# Editing a nanobody against a gene transfer agent family protein

Our target, a gene transfer agent family protein from Sphingomonadaceae: MNPLRGEVPLVLGEGDAAIRLTLKLGINALCAAEQMTGKKSRAILDDMEDPRDGPSLDTIRVLVWAGLREHHPEYHLIQVGELIEEFRVPIFNRAILDGLASSFGTAEDRKSPNPRKAKPRKKTGTG

Our starting nanobody: EVQLVESGGGVVQPGGSLRLSCVASRIILSRVLTAWYRQTPGNQRDWLATIMRLGLTHYADSVKGRFTVSRDNAKNTVYLQMNSLRPEDTALYYCRDENNGYWGQGTLVTVSS

Let us begin with the site, numbering each chain sequentially rather than by an antibody scheme. One target helix presented an acidic cluster of Glu82, Glu85 and Glu86, which the binder faced with Leu33, Arg53 and Asn99, one from each CDR loop. Nearby, the target's Ile19, Tyr75, Ile78 and Leu83 offered greasier surface to CDR2. The binder's framework Trp47 rested on the target's Asp16 and Ala17.

Every structure and binding effect here was predicted; none was measured. At each step, a script edited the best design so far, which we will call the incumbent.

## 1. L54M+H58Y

The binder's Leu54 lay against the target's Ile78 and Glu82, with a backbone hydrogen bond to the latter. Its His58 touched the target's Ile19 and hydrogen-bonded to Tyr75. With L54M+H58Y, what we saw was looser predicted binding. No reliable pose emerged, and this step alone could not separate the two edits.

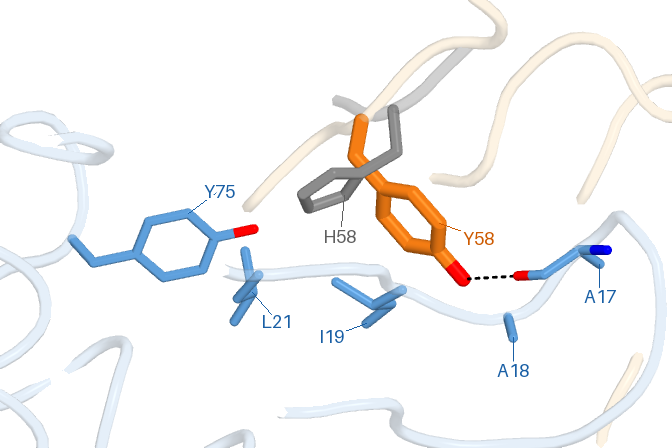
H58Y near target Ile19 and Tyr75, with the old side chain gray, the new one orange and target residues blue. Throughout, dashed lines are the polar contacts of just the one model drawn; the text follows the consensus of the predictions, so the two can differ.

## 2. R53E

R53E reversed the charge of a binder arginine that formed salt bridges with the target's Glu82, Glu85 and Glu86. Relative to the incumbent, it greatly weakened the modelled association. The variant could not be placed with confidence, but a carboxylate facing three others would presumably be repelled.

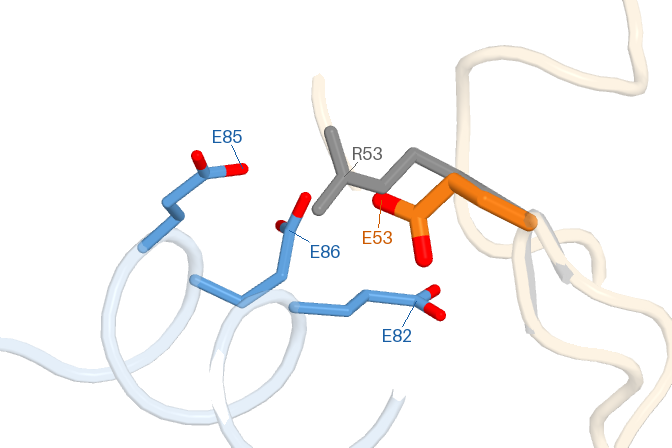
R53E laid onto the earlier design's pose, beside target Glu82, Glu85 and Glu86.

## 3. M52K

Next door, the binder's Met52 rested against the target's Glu82 and Leu83. After M52K, the binder was predicted to hold far more loosely, and its position was uncertain. You might expect an acidic target to welcome lysine, but burying a charge beside leucine probably cost more than the nearby glutamate repaid.

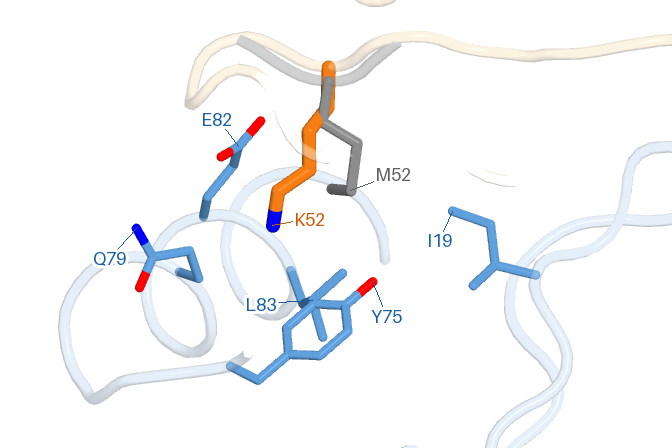
M52K laid onto the earlier design's pose, near target Gln79, Glu82 and Leu83.

## 4. L54I+L56A

L54I+L56A changed two binder leucines: Leu54, against the target's Ile78 and Glu82, and Leu56, against its Glu74, Tyr75 and Gln79. The variant bound much worse in the prediction, with no dependable pose. Alanine may have left a gap, or isoleucine's branch near the backbone may have strained the loop.

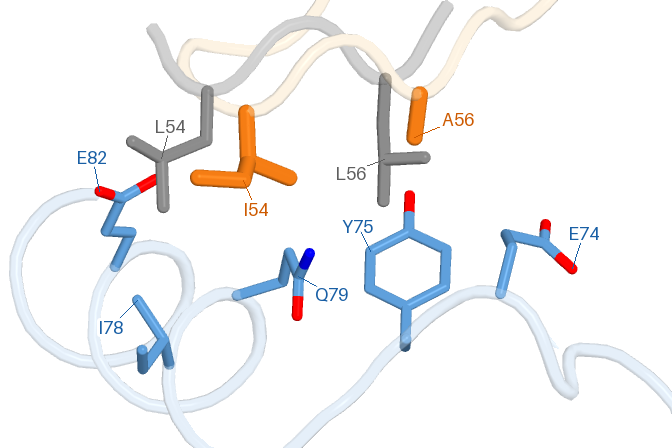
L54I+L56A beside target Glu74, Tyr75, Ile78, Gln79 and Glu82.

## 5. R53D

R53D brought us back to the binder's Arg53 and its three salt bridges to the target helix. Against the incumbent, it lost heavily on computed binding. We had no trustworthy contacts to inspect, but both acids had now fared alike, consistent with lost attraction and added repulsion.

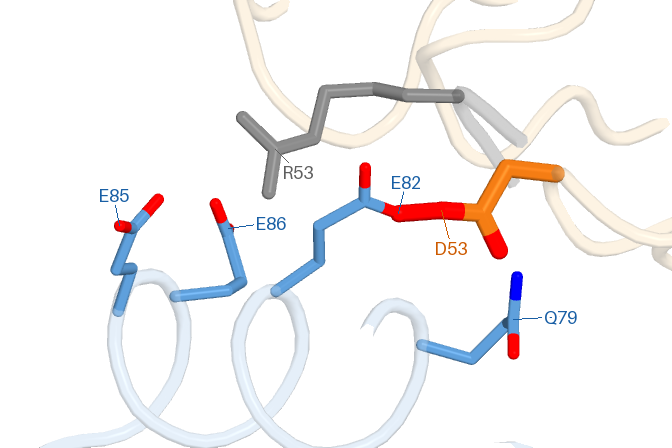
R53D beside target Glu82, Glu85 and Glu86.

## 6. L33I+L54V

The binder's Leu33 leaned on the target's Glu86, and its Leu54 on the target's Ile78 and Glu82. Predicted binding after L33I+L54V was far worse than the incumbent's, and the pose was unresolved. These edits look conservative, yet both new residues branch at the beta carbon, which could alter packing or backbone shape. Either might have been responsible.

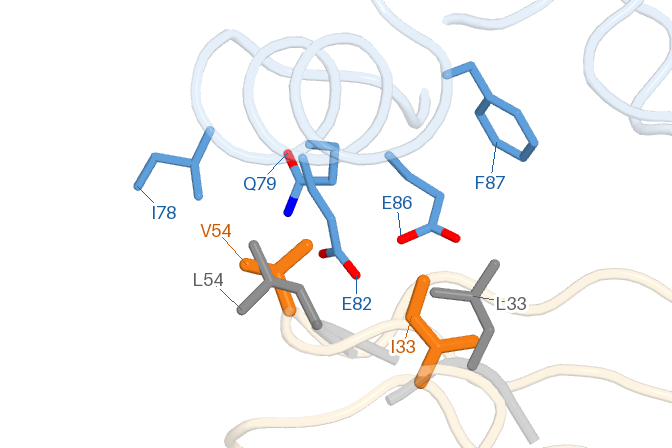
L33I+L54V near target Ile78, Glu82 and Glu86.

## 7. R53N+L54Y

R53N+L54Y put a neutral amide where the binder had paired with the acidic cluster, and an aromatic ring where it had touched the target's Ile78 and Glu82. What we saw was much looser modelled binding, without a convincing pose. Lost salt bridges were a plausible cause, though tyrosine's bulk may have contributed.

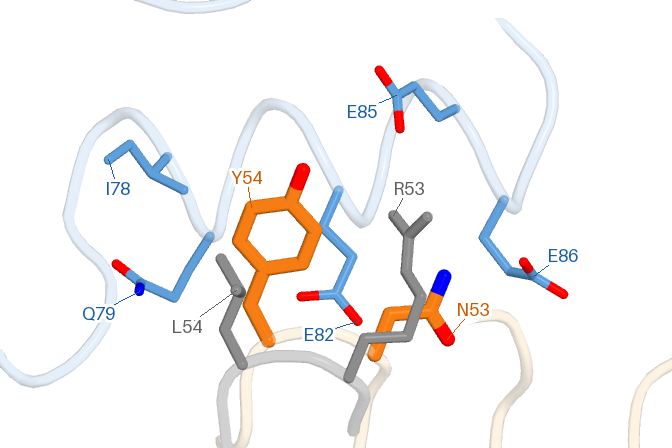
R53N+L54Y near target Ile78, Glu82, Glu85 and Glu86.

## 8. H58Y

Here H58Y came alone, replacing the binder histidine that met the target's Ile19 and Tyr75. Relative to the incumbent, it weakened the predicted association, so step 1 had not needed L54M to lose. The new contacts were uncertain; perhaps the larger ring did not fit.

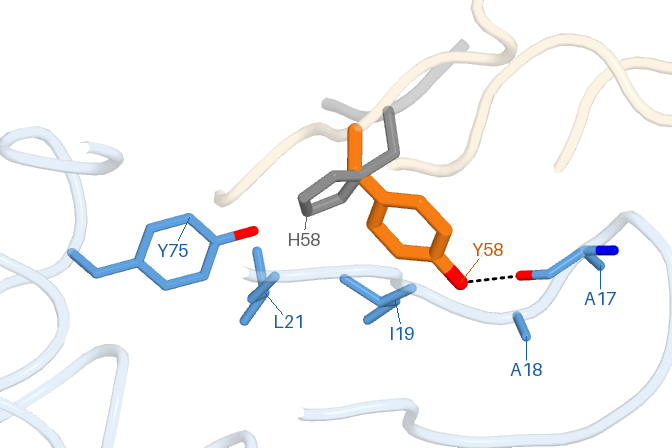
H58Y beside target Ile19, Leu21 and Tyr75.

## 9. L33S+L56I

The binder's Leu33 touched the target's Glu86, while its Leu56 sat against the target's Glu74, Tyr75 and Gln79. After L33S+L56I, the binder was expected to hold more loosely. No clear pose resulted, but shrinking one side chain or reshaping the other could have cost packing. The starting design remained our incumbent.

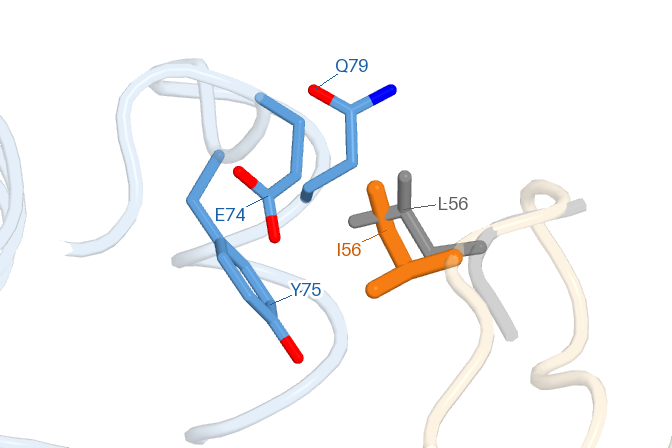
L56I beside target Glu74, Tyr75 and Gln79.

## 10. L33R+L54S

L33R+L54S replaced the binder leucine on the target's Glu86 with arginine, and the one on its Ile78 and Glu82 with serine. This variant bound better, by prediction, and both edits were carried forward.

The new Arg33 formed a salt bridge with the target's Glu86 and reached Phe87, while Ser54 only grazed the target's Gln79 and Glu82. Elsewhere, the binder's Met52 came off the target's Glu82 and Leu83, and its Arg53 lost a backbone hydrogen bond to Glu82. Arginine's new contacts plausibly outweighed those losses, but neither edit was tested alone.

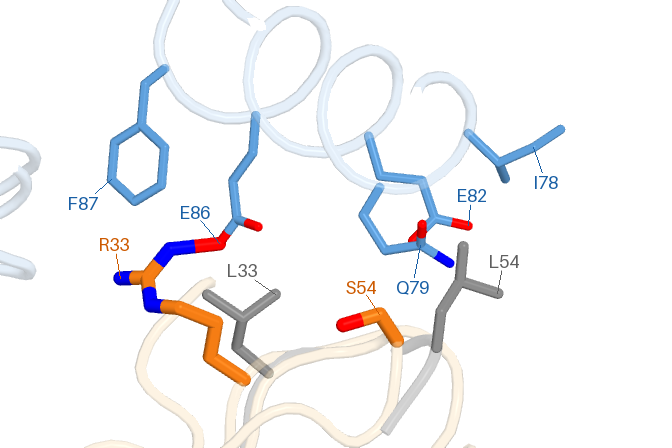
L33R+L54S near target Gln79, Glu82, Glu86 and Phe87.

## 11. L56W

L56W enlarged the binder residue lying on the target's Glu74, Tyr75 and Gln79. Against the new incumbent, it lost badly on predicted binding.

The tryptophan touched the target's Ile19, Tyr75, Gln79 and Leu83, and the binder's Met52 and Ser54 gained packing on the acidic cluster. However, the binder's His58 left the target's Tyr75, and its Asn99 lost a hydrogen bond to the target's Glu86. The big ring seemingly made room for itself by shifting the interface.

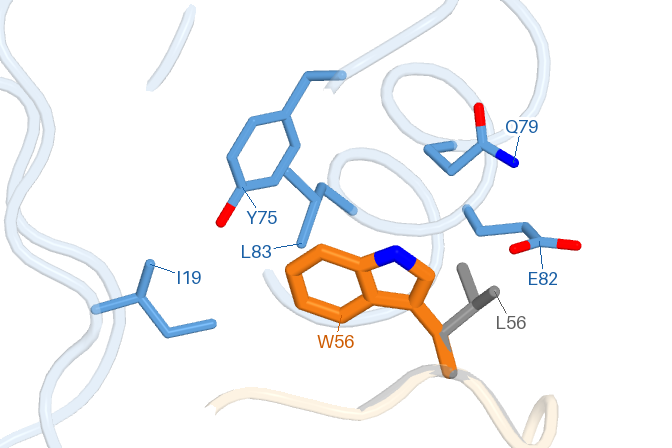
L56W with the old binder laid onto the new pose, near target Ile19, Tyr75, Gln79 and Leu83.

## 12. R53H

In this incumbent, the binder's Arg53 lay along the target's Glu82 and formed a salt bridge with Glu85. Computed binding after R53H was worse than the incumbent's. Histidine kept the packing but not the bridge, as we might expect of a shorter, mostly neutral residue. That again pointed to positive charge and reach.

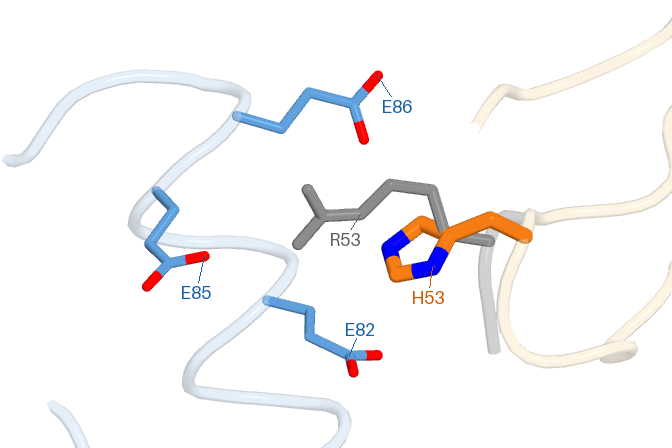
R53H beside target Glu82, Glu85 and Glu86.

## 13. R33A+N99Y

Two binder residues held the target's Glu86: Arg33, which also touched Phe87, through a salt bridge, and Asn99 through a hydrogen bond. With R33A+N99Y, we saw far looser predicted binding and no reliable placement. Removing both partners of that glutamate was a likely cause, though we cannot divide the blame.

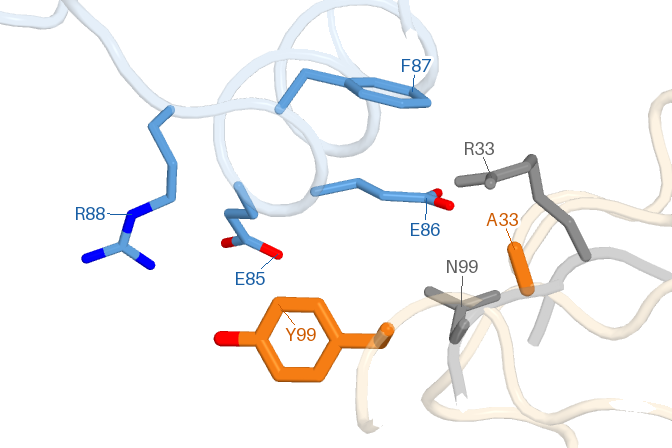
R33A+N99Y near target Glu85, Glu86, Phe87 and Arg88.

## 14. R33W

R33W exchanged the binder arginine on the target's Glu86 and Phe87 for a neutral aromatic residue. Relative to the incumbent, it strengthened the modelled association, and the edit was kept.

Trp33 spread across the target's Ile19, Glu82, Leu83, Glu86 and Phe87, and hydrogen-bonded to Glu82. The binder's Met52 moved from the target's Ile19 onto Gln79, Glu82 and Leu83. Notice that an indole can cover hydrophobic surface while donating a hydrogen bond to a carboxylate. Here that combination was apparently worth more than the salt bridge.

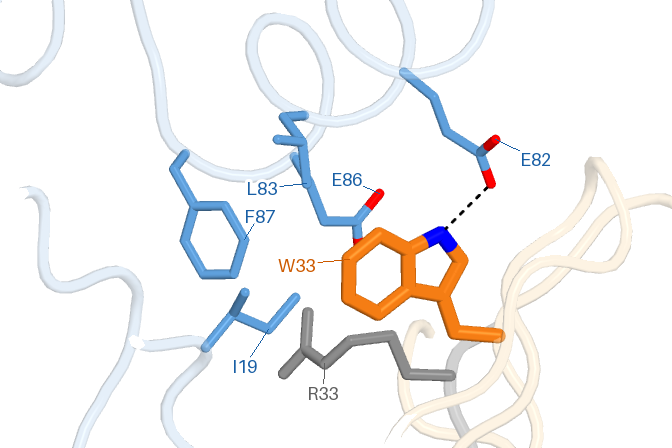
R33W among target Ile19, Glu82, Leu83, Glu86 and Phe87.

## 15. H58L

By now the binder's His58 touched only the target's Ile19. After H58L, the binder was predicted to hold more loosely. Leucine kept that contact, but the binder's Met52 lost the target's Leu83, so the cost may have been indirect.

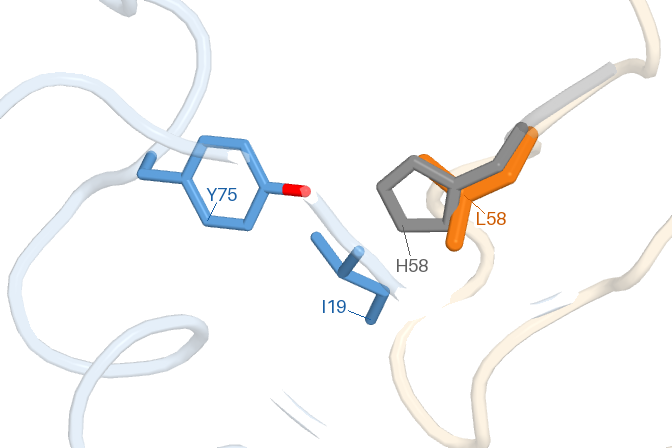
H58L beside target Ile19 and Tyr75.

## 16. H58N

H58N replaced the same binder histidine, still on the target's Ile19, with a smaller polar residue. The variant bound about equally in the prediction, and the incumbent stayed. Asparagine merely brushed Ile19, suggesting that close packing there mattered less than modest size and polarity.

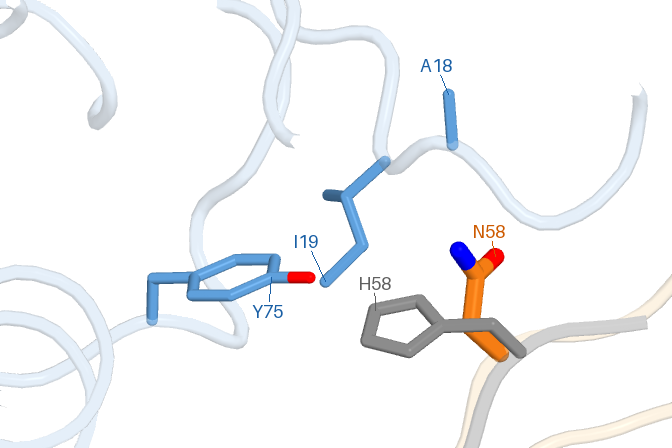
H58N beside target Ala18, Ile19 and Tyr75.

## What this target wants from a binder

The best design came from step 14. It differed from the start by L33W+L54S and was predicted to bind far better, with moderate confidence in its modelled interface.

Its sequence: EVQLVESGGGVVQPGGSLRLSCVASRIILSRVWTAWYRQTPGNQRDWLATIMRSGLTHYADSVKGRFTVSRDNAKNTVYLQMNSLRPEDTALYYCRDENNGYWGQGTLVTVSS

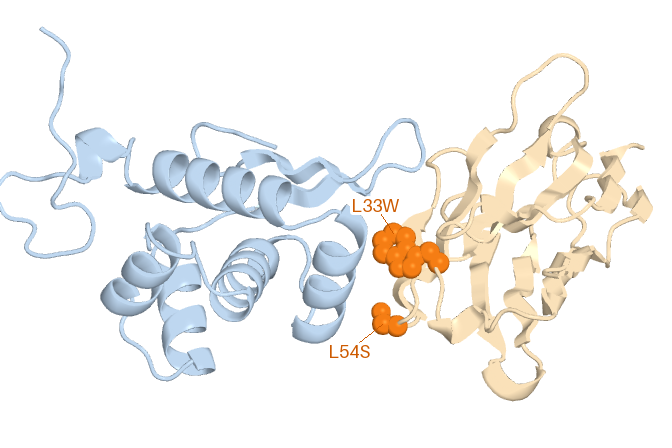
The whole final complex, with the target pale blue, the binder pale orange and the changed side chains, Trp33 and Ser54, as orange spheres.

So what should we take home? The predictions favored a binder that answered both the target's acidic cluster and the hydrophobic surface beside it. That meant tryptophan at binder position 33 to span the two, arginine at 53 to pair with the glutamates, and methionine at 52 and leucine at 56 for packing. Position 58 suited a compact polar residue, histidine or asparagine.

In the final model, the binder's Ser54 hydrogen-bonded to the target's Gln79 and Glu82, its Asn99 did so to Glu86, and its Trp47 still covered the target's Asp16 and Ala17, although no step isolated their contributions.

The predictions argued against tyrosine or leucine at 58 and histidine at 53, and most strongly against lysine at 52, tryptophan at 56 and either acid at 53.